Mutations in an antibody Fv against a Bradyrhizobium IS66 family transposase

The target, an IS66 family transposase from Bradyrhizobium (possibly a single domain): MKDLRLRLEKLRSDARDFTLMSQQATDVEKRELFRRMADELAIEALELEQIVKQKGQSDPGEQHEVVEFKPSSQRKRG

The starting Fv, with VH and VL each numbered sequentially: VH: QITLKESGPTLVKPTQTLTLTCSFSGFSVSSSSFGIGWIRQPPGKALEWLALIDGSDSTFHTTSLKTRLTISKDTSKNQVVLTMTNMDPVDTATYYCARVSFRVTYRGLYVDIWGQGTTVTVSS VL: ELVLTQPPSVSAAPGQKVTISCSGSSSNSGLNAVSWYQQLPGTAPKLLIYDNSKRPSGIPDRFSGSKSGTSATLGITGLQTGDEADYYCGTLDISSISIVFGGGTELTVL

In silico complex, binder last:
């Protein structure tokens, strides 16, 4: 569970990085490549997110009763 | 069976244009996960990356040689062509074509299959 | 401008272990995924390691790879005379969409 959440945050962080690189690229071919890379990572992140939600629901030892998990301490975001 | 084979002249004169063809079989480059790259190696020296063409026909060239290199693909023939202008004796090397894998998740680009290489001598 | 530095040569006896280092320019962030290639005398290079530590099919597990920060290491255990070759690291340079190779390491098995 923790390894999957770390992988999910990595995918999201990389997708943001390639989105920014695409927006800043002046070379058309690099801009398009970075856009494709960002899109592929975002799709993979969505797929992994579904797996994490299912495992989180079936793994009560790692669940919190916090319906609104502490957003003020979100230091582990990707 | 996956193969790549380089073809072209083995001797060119200085200032001439070199044209090399990579003929490949057993895979397709229509996927964005694979491309065809070119690498060279001067005698007794290290590997030097030259250029890449991907499944979307996007091309990328090493910065130092960008004005001298052109890479193109003929998907109907499973061929990739590298053209290098204004050859000089320092360009004497073995030239490899290669299947290149692009791993977005790992921020990776690596050669998974090398051609046998073709030696090109640039001499007057 | 990324540069990968390798020792020019390493040597060890048959049956021993060696490591070959690959160090990136020390300016900022870590290396992208590292690959390793073996070039036997008179032949084309061959992929040994990709994605830092993964082996393609047919590469024995006595070859291993790792990466930490701006460095990568190829490990070879149980050295054989057939391992005498040049070894290259490679990584993605995202700014040029190219592979930067290290200068190569000549392995001698004494």
């Amino acid at each position: 569970m923790k390894d999957l959440r770390l992988r999910l945050e990595k995918l999201r962080s990389d997708a943001r990085d390639f989105t920014l690189m695409s927006q800043q690229a002046t070379d058309v071919e690099k801009r398009e490549l970075f856009r494709r890379m960002a899109d592929e990572l975002a799709i993979e992140a969505l797929e992994l997110e579904q797996i994490v939600k299912q495992k989180g629901q079936s793994d009560p030892g790692e669940q919190h009763e916090v319906v609104e998990f502490k957003p003020s301490s979100q230091r582990k975001r990707g | 069976q996956i193969t790549l084979k380089e073809s072209g002249p083995t001797l060119v004169k200085p200032t001439q244009t070199l044209t090399l063809t990579c003929s490949f079989s057993g895979f397709s480059v229509s996927s964005s996960s694979f491309g065809i790259g070119w690498i060279r190696q001067p005698p007794g020296k290290a590997l030097e990356w030259l250029a890449l063409i991907d499944g979307s026909d996007s091309t990328f060239h090493t910065t130092s040689l960008k004005t001298r290199l052109t890479i193109s693909k003929d998907t109907s023939k499973n061929q990739v062509v590298l053209t290098m202008t204004n050859m000089d004796p320092v360009d004497t090397a073995t030239y490899y074509c290669a299947r290149v894998s692009f791993r977005v998740t790992y921020r990776g680009l690596y050669v998974d299959i090398w051609g046998q290489g073709t030696t090109v001598t640039v001499s007057s | 401008e990324l540069v990968l530095t390798q020792p020019p040569s390493v040597s060890a006896a048959p049956g021993q272990k060696v490591t070959i280092s690959c160090s990136g320019s020390s300016s900022n962030s870590g290396l992208n995924a590292v690959s390793w290639y073996q070039q036997l005398p008179g032949t084309a290079p061959k992929l040994l390691i990709y994605d830092n530590s993964k082996r393609p099919s047919g590469i024995p597990d006595r070859f291993s790879g790792s990466k930490s920060g701006t460095s990568a290491t190829l490990g070879i255990t149980g050295l054989q005379t057939g391992d005498e070759a040049d070894y290259y690291c490679g990584t993605l340079d995202i700014s040029s969409i190219s592979i930067v190779f290290g200068g190569g390491t000549e392995l001698t098995v004494l």

All structures and effects on binding described here are computed predictions rather than measurements.

1. The VH S58A + VL S95R variant's predicted grip on the target is about as tight as before. VH S58, in CDR-H2, rests against target E29, which alanine only grazes. VL S95, in CDR-L3, has a backbone hydrogen bond to target K30, and arginine keeps that bond without adding a contact. The starting design remains the parent sequence.

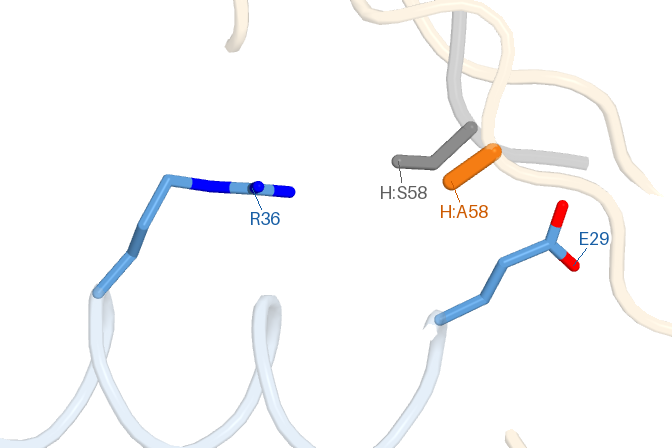
VH S58A beside target E29 and R36, with the old side chain in gray, the new one in orange and target residues in blue. Throughout, dashed lines are the polar contacts of just the one model drawn; the text counts only contacts that most of the models share.

2. When VH V29L + VH F102L is applied, predicted binding weakens sharply. VH V29, in CDR-H1, has no consistent target contact, whereas VH F102, in CDR-H3, lies against target L33 and M37. The variant cannot be placed reliably on the target. Leucine may cover that hydrophobic patch less well than a ring, though an indirect effect from CDR-H1 is also possible.

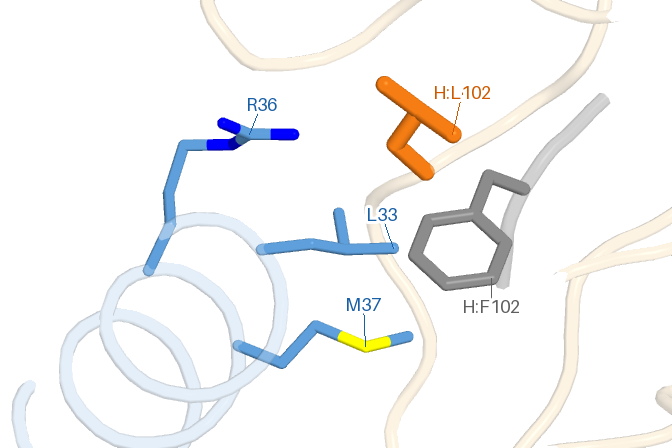
VH F102L with target L33, R36 and M37.

3. In this round, VH S58T + VH R107S is predicted to render the binder far less sticky toward the target. VH R107, in CDR-H3, forms salt bridges with target D14 and D17 and leans on F18, despite the like charge of target K10 nearby. Serine has neither the reach nor the charge for that role. This is the likelier cause, but the variant's pose is uncertain, and the threonine beside target E29 may contribute.

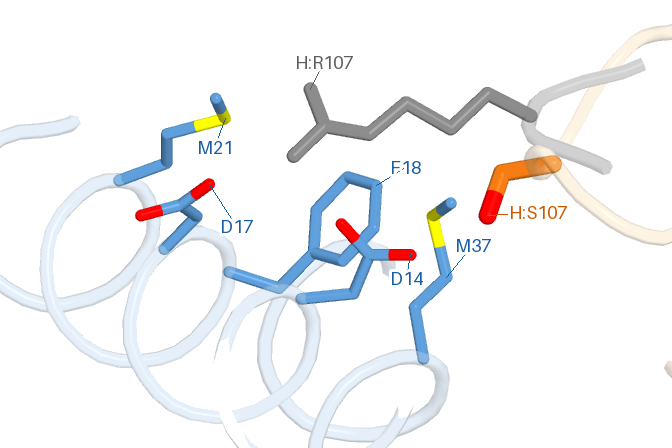
VH R107S, overlaid on the parent's pose, with target D14, D17 and F18.

4. Assuming the binder acquires VH F60I + VH F102S, the complex is expected to be less stable. In the parent sequence, VH F60 of CDR-H2 covers target E29, K30 and L33, while VH F102 continues along the helix to M37. Removing both rings plausibly thins the packing around target L33, although no dependable pose emerges to show it.

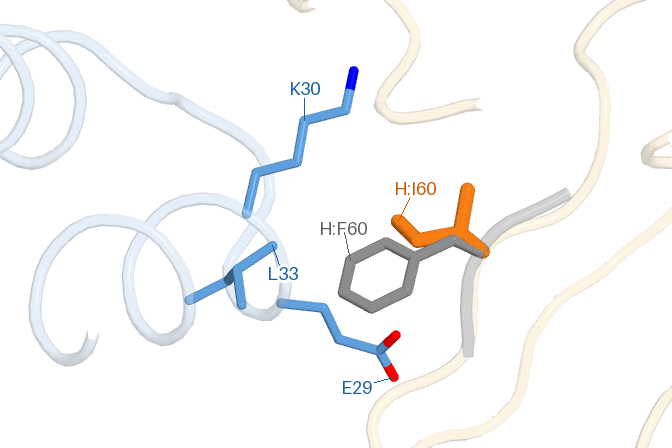
VH F60I, overlaid on the parent's pose, with target E29, K30 and L33.

5. After VH R107Q + VL S95W, the predicted affinity is lower. Glutamine can donate hydrogen bonds but cannot replace arginine's salt bridges to target D14 and D17. Tryptophan adds bulk where VL S95 has only its backbone bond to target K30. The lost charge is a reasonable suspect, but without a trustworthy pose the tryptophan's effect cannot be read.

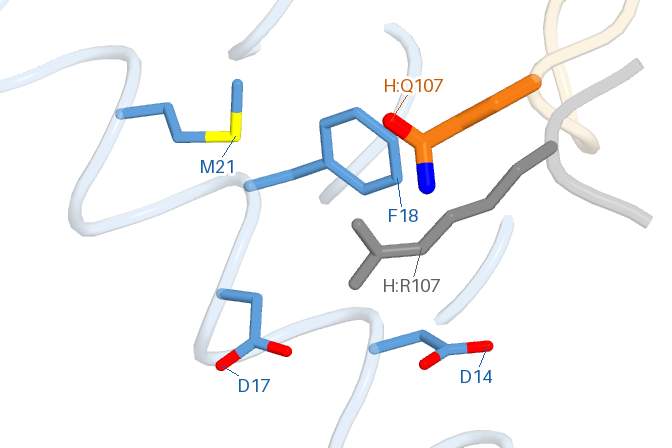
VH R107Q with target D14, D17, F18 and M21.

6. The VH F102S + VL S96F variant's modelled grip is much looser than before. Serine removes the ring that meets target L33 and M37, and phenylalanine puts a large group at a CDR-L3 position that only brushes target K30. No clear binding mode results. Both leucine and serine at VH 102 have now accompanied losses, suggesting that the ring matters in this parent, though it is never changed alone.

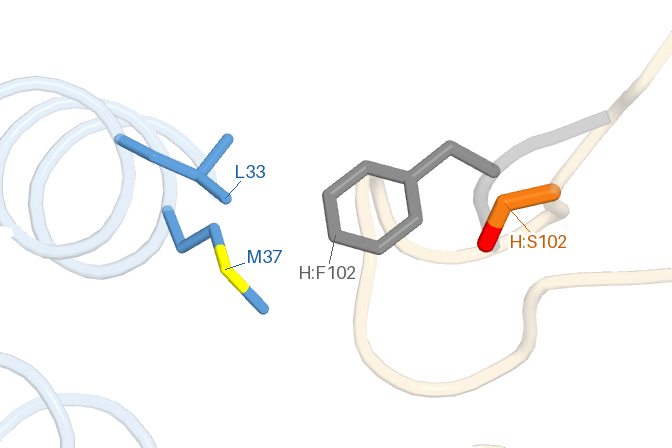
VH F102S, overlaid on the parent's pose, with target L33 and M37.

7. When VH S58W + VL I97M is applied, contact with the target is expected to weaken greatly. The small VH S58 sits against target E29, and VL I97, in CDR-L3, fits against target L33 and F34. Tryptophan may crowd the first site, and flexible methionine may fill the second less snugly than branched isoleucine. The variant's placement is too uncertain to separate these ideas.

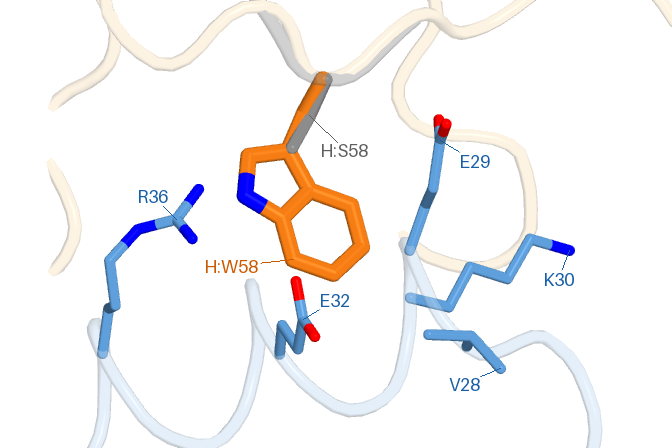
VH S58W, overlaid on the parent's pose, with target E29, E32 and R36.

8. Here, VH T105R + VL S95W renders the binder stickier toward the target in the prediction. In CDR-H3, the hydrogen bond from VH T105 to target E44 becomes a salt bridge, albeit near the positive target R7. VL W95 keeps the backbone bond to target K30 and spreads its ring over M21, Q24 and F34, while VL I94 also gains target M21. Either mutation could supply the benefit, and both enter the parent sequence. The loss in round 5 now points more strongly to VH R107Q.

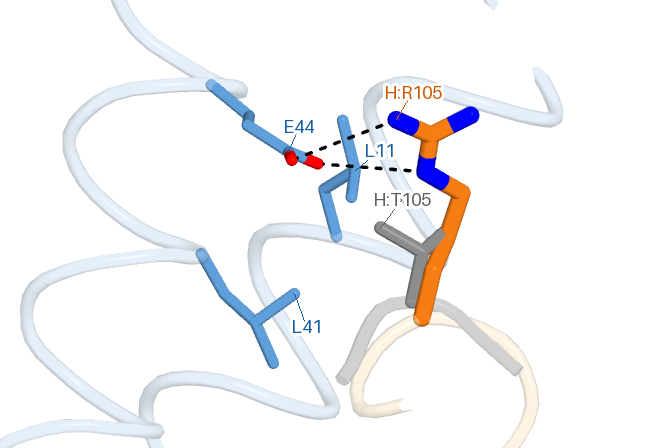
VH T105R with target L11, L41 and E44.

9. Assuming the binder acquires VH R105D + VL I97P, the modelled complex will be far less stable. Aspartate puts a negative charge where arginine pairs with target E44, probably turning attraction into repulsion. Proline replaces the isoleucine lying on target L33 and F34 and may also distort CDR-L3. Both explanations rest on the parent's structure, since the variant has no reliable pose.

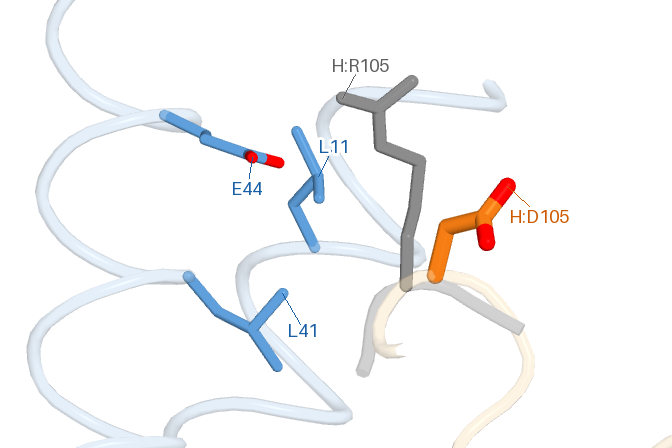
VH R105D, overlaid on the parent's pose, with target L11, L41 and E44.

10. After VH V104E + VL W95L, the computed affinity is much lower. VH V104, in CDR-H3, nestles against target M37 and L41, a hydrophobic spot flanked by E40 and E44 and so a poor setting for a carboxylate. Leucine at VL 95 offers less surface than tryptophan to target M21, Q24 and F34. The variant cannot be positioned with confidence, and either change could be responsible.

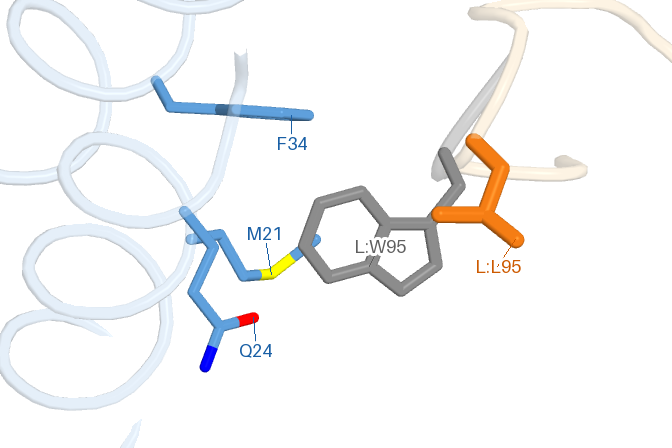
VL W95L, overlaid on the parent's pose, with target M21, Q24 and F34.

11. The VH F60M + VH R107K variant's predicted grip is looser than before. Methionine still touches target E29, K30 and L33, and lysine retains the salt bridges to target D14 and D17 but leaves F18. VH T59 loses a backbone hydrogen bond to target E29, while VH K66 gains salt bridges to target D27 and E29. With so much preserved, the contacts explain the loss only partly; the flat phenyl or guanidinium group may simply fit better.

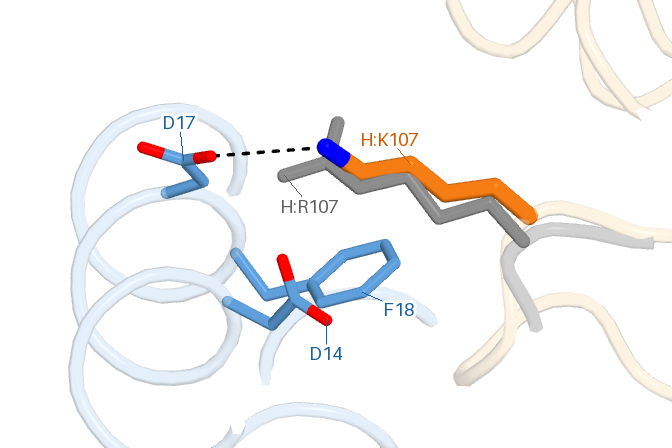
VH R107K with target D14, D17 and F18.

12. When VH S56V + VL L92F is applied, predicted binding strengthens greatly. VH 56, in CDR-H2, only skims target R36 as either serine or valine. VL L92, in CDR-L3, has no lasting target contact, but phenylalanine reaches target M37, and aromatic rings pair well with methionine. VL W95 also adds packing against target A25 and K30, while VH R107 comes off target F18. The contacts suggest VL F92 as the main contributor, though it is not tested alone. Both mutations join the parent sequence.

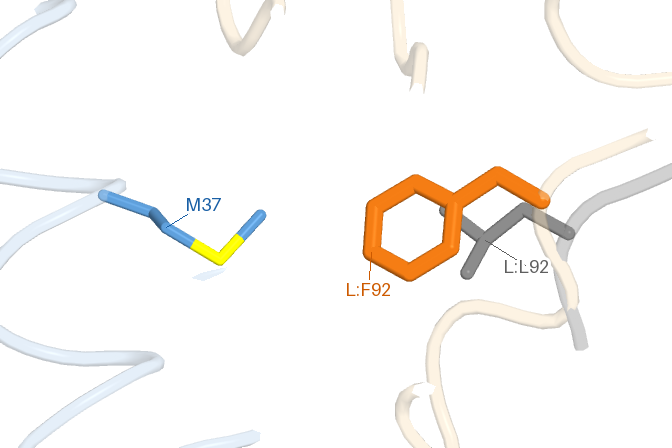
VL L92F with target M37.

13. In this round, VH F60P + VL K54D is expected to render the binder much less sticky. Proline gives up all of VH F60's contacts with target E29, K30 and L33, whereas VL 54, in CDR-L2, has no steady contact in either form. VH S58 also loses target E29, and VL W95 loses target Q24 and A25. Renewed packing by VH F102 on target L33 and M37, and by VH R107 on target F18, does not compensate. Disruption of CDR-H2 seems the likeliest cause.

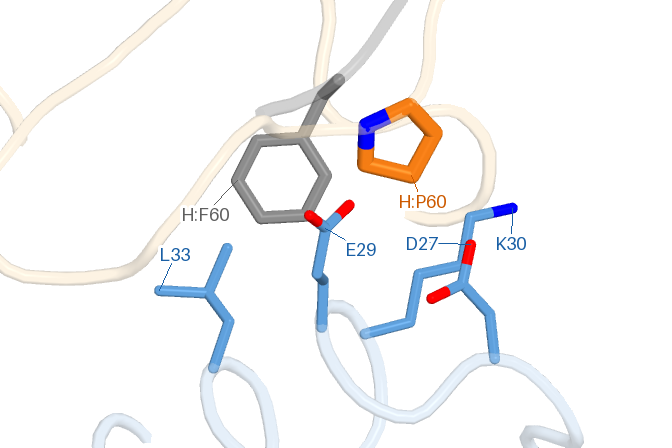
VH F60P with target D27, E29, K30 and L33.

14. Assuming the binder acquires VH T59K + VL W95H, the complex is predicted to be less stable. VH T59, in CDR-H2, has both a backbone and a side-chain hydrogen bond to target E29; lysine keeps only the former and makes no salt bridge. Histidine preserves the backbone bond to target K30 but none of tryptophan's packing on M21, Q24, A25, K30 and F34. Added contacts from VH F102 to target L33 and VL I97 to target K30 apparently fall short of replacing these.

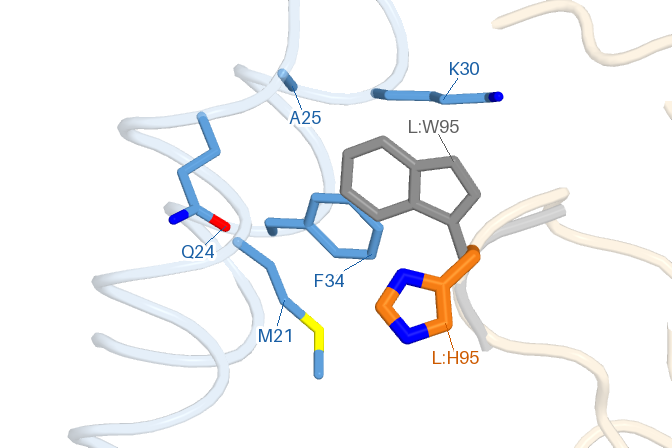
VL W95H with target M21, Q24, A25, K30 and F34.

15. After VL K54Q + VL I94W, the predicted affinity is far lower. VL 54 again makes no steady contact. In CDR-L3, VL I94 touches target F18, M21 and F34, and tryptophan extends this to L33 and M37, while VL I97 gains target K30. However, VL F92 loses target M37, and VL W95 loses target Q24 and A25. The larger ring probably displaces its neighbors, so a residue can gain contacts at the expense of the whole loop.

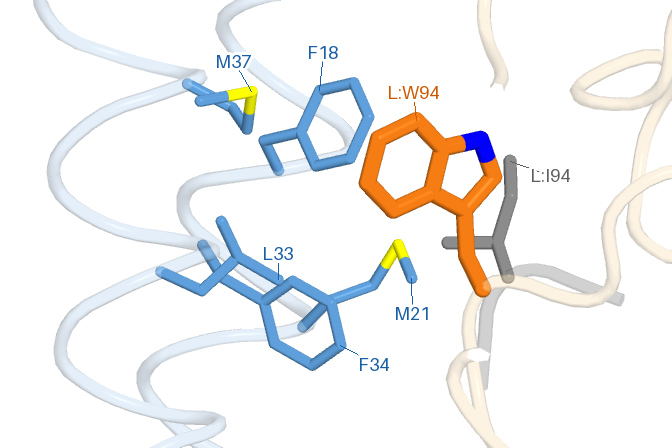
VL I94W with target F18, M21, L33, F34 and M37.

16. The VH T59N + VH R105N variant's computed grip is looser than before. Asparagine at VH 59 keeps only the backbone bond to target E29, as lysine does. At VH 105, the salt bridge to target E44 becomes a neutral hydrogen bond, and elsewhere VL W95 loses its packing against target K30. Removing the like charge near target R7 seems not to offset these losses.

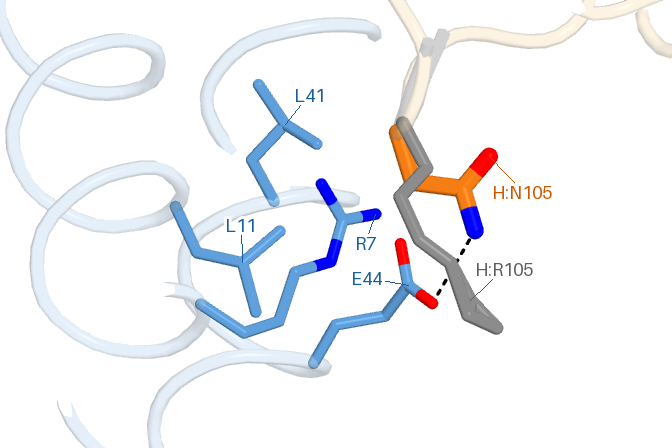
VH R105N with target R7, L11, L41 and E44.

17. Here, VH R105S + VL W95S is predicted to leave the binder less sticky toward the target. Serine at VH 105 merely grazes target R7, L11, L41 and E44, with no salt bridge. Serine at VL 95 retains just the backbone bond to target K30. As in round 14, VH F102 picks up target L33 and VL I97 picks up target K30. The result supports the pair introduced in round 8 without dividing the credit.

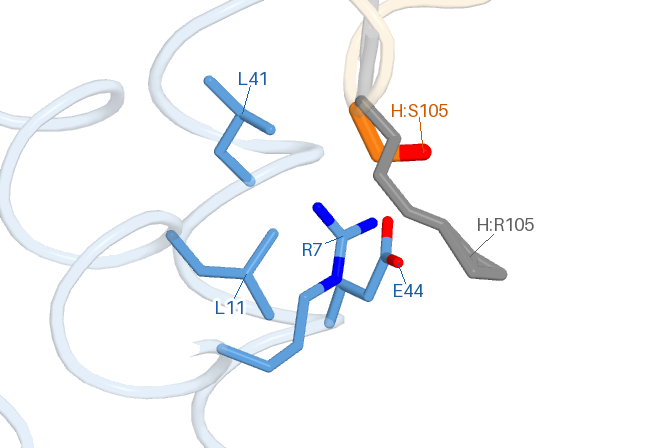
VH R105S with target R7, L11, L41 and E44.

18. Assuming the binder acquires VH R103Y + VH R105I, the complex is expected to be much less stable. VH 103, in CDR-H3, has no consistent target contact before or after. Isoleucine trades the salt bridge with target E44 for packing on L11, and the binder shifts: VH V104 leaves target E40, VL W95 leaves target Q24 and A25, and VL I97 gains target K30. The salt bridge may help hold the Fv in register, though tyrosine could also reshape the loop.

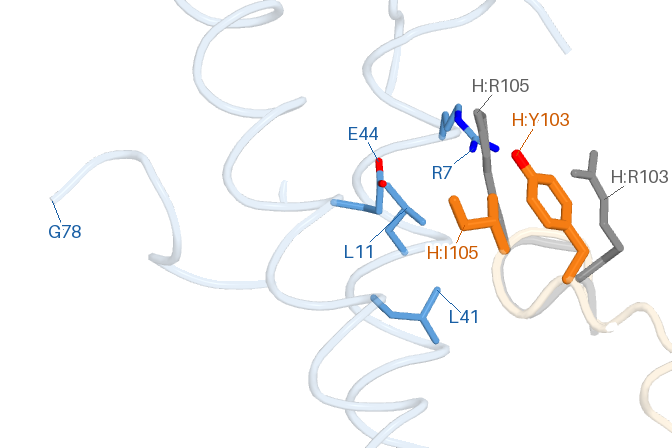
VH R103Y + VH R105I with target R7, L11, L41 and E44.

The best design is the parent sequence from round 12, carrying VH S56V + VH T105R + VL L92F + VL S95W. It is predicted to bind far better than the starting Fv, and its interface is modelled with confidence.

Its sequence: VH: QITLKESGPTLVKPTQTLTLTCSFSGFSVSSSSFGIGWIRQPPGKALEWLALIDGVDSTFHTTSLKTRLTISKDTSKNQVVLTMTNMDPVDTATYYCARVSFRVRYRGLYVDIWGQGTTVTVSS VL: ELVLTQPPSVSAAPGQKVTISCSGSSSNSGLNAVSWYQQLPGTAPKLLIYDNSKRPSGIPDRFSGSKSGTSATLGITGLQTGDEADYYCGTFDIWSISIVFGGGTELTVL

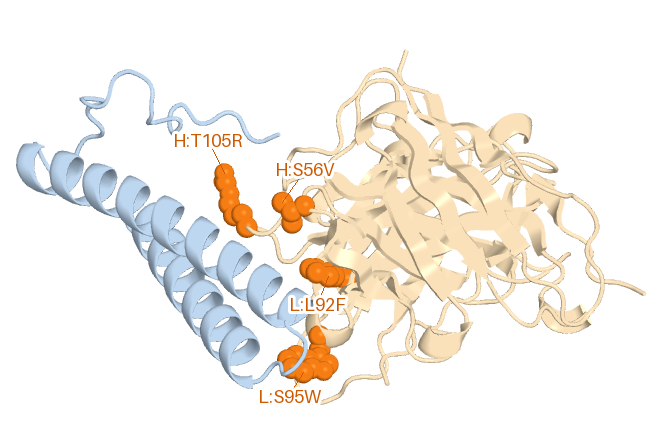
The whole final complex, with the target in pale blue, the binder in pale orange and side chains that differ from the start as orange spheres.

The predictions favor a binder that covers the hydrophobic face of the target's helices and pairs with the charges around it. CDR-L3 carries much of the packing: phenylalanine at VL 92 on target M37, isoleucine at VL 94 on target F18, M21 and F34, tryptophan at VL 95 across target M21, Q24, A25, K30 and F34, and isoleucine at VL 97 on target L33 and F34. An aromatic VH F60 near target L33 and a compact VH V104 near target M37 and L41 complete this cover.

At the edges, the predictions favor arginine at VH 105 for target E44 and at VH 107 for target D14 and D17, even with target R7 and K10 nearby. VH T59 supplies hydrogen bonds to target E29, beside a small residue at VH 58. VH D54 forms a salt bridge with target R36, though its importance is untested.

The changes to avoid, with the caution that all are tried in pairs, are replacing either arginine, putting acids at VH 104 or 105, placing proline at VH 60 or VL 97, shrinking VL W95, and forcing tryptophan into VH 58 or VL 94. The rings at VH 60 and VH 102 are also best kept: although VH F102 is not a steady contact in the final complex, every variant replacing either ring is predicted to bind less well.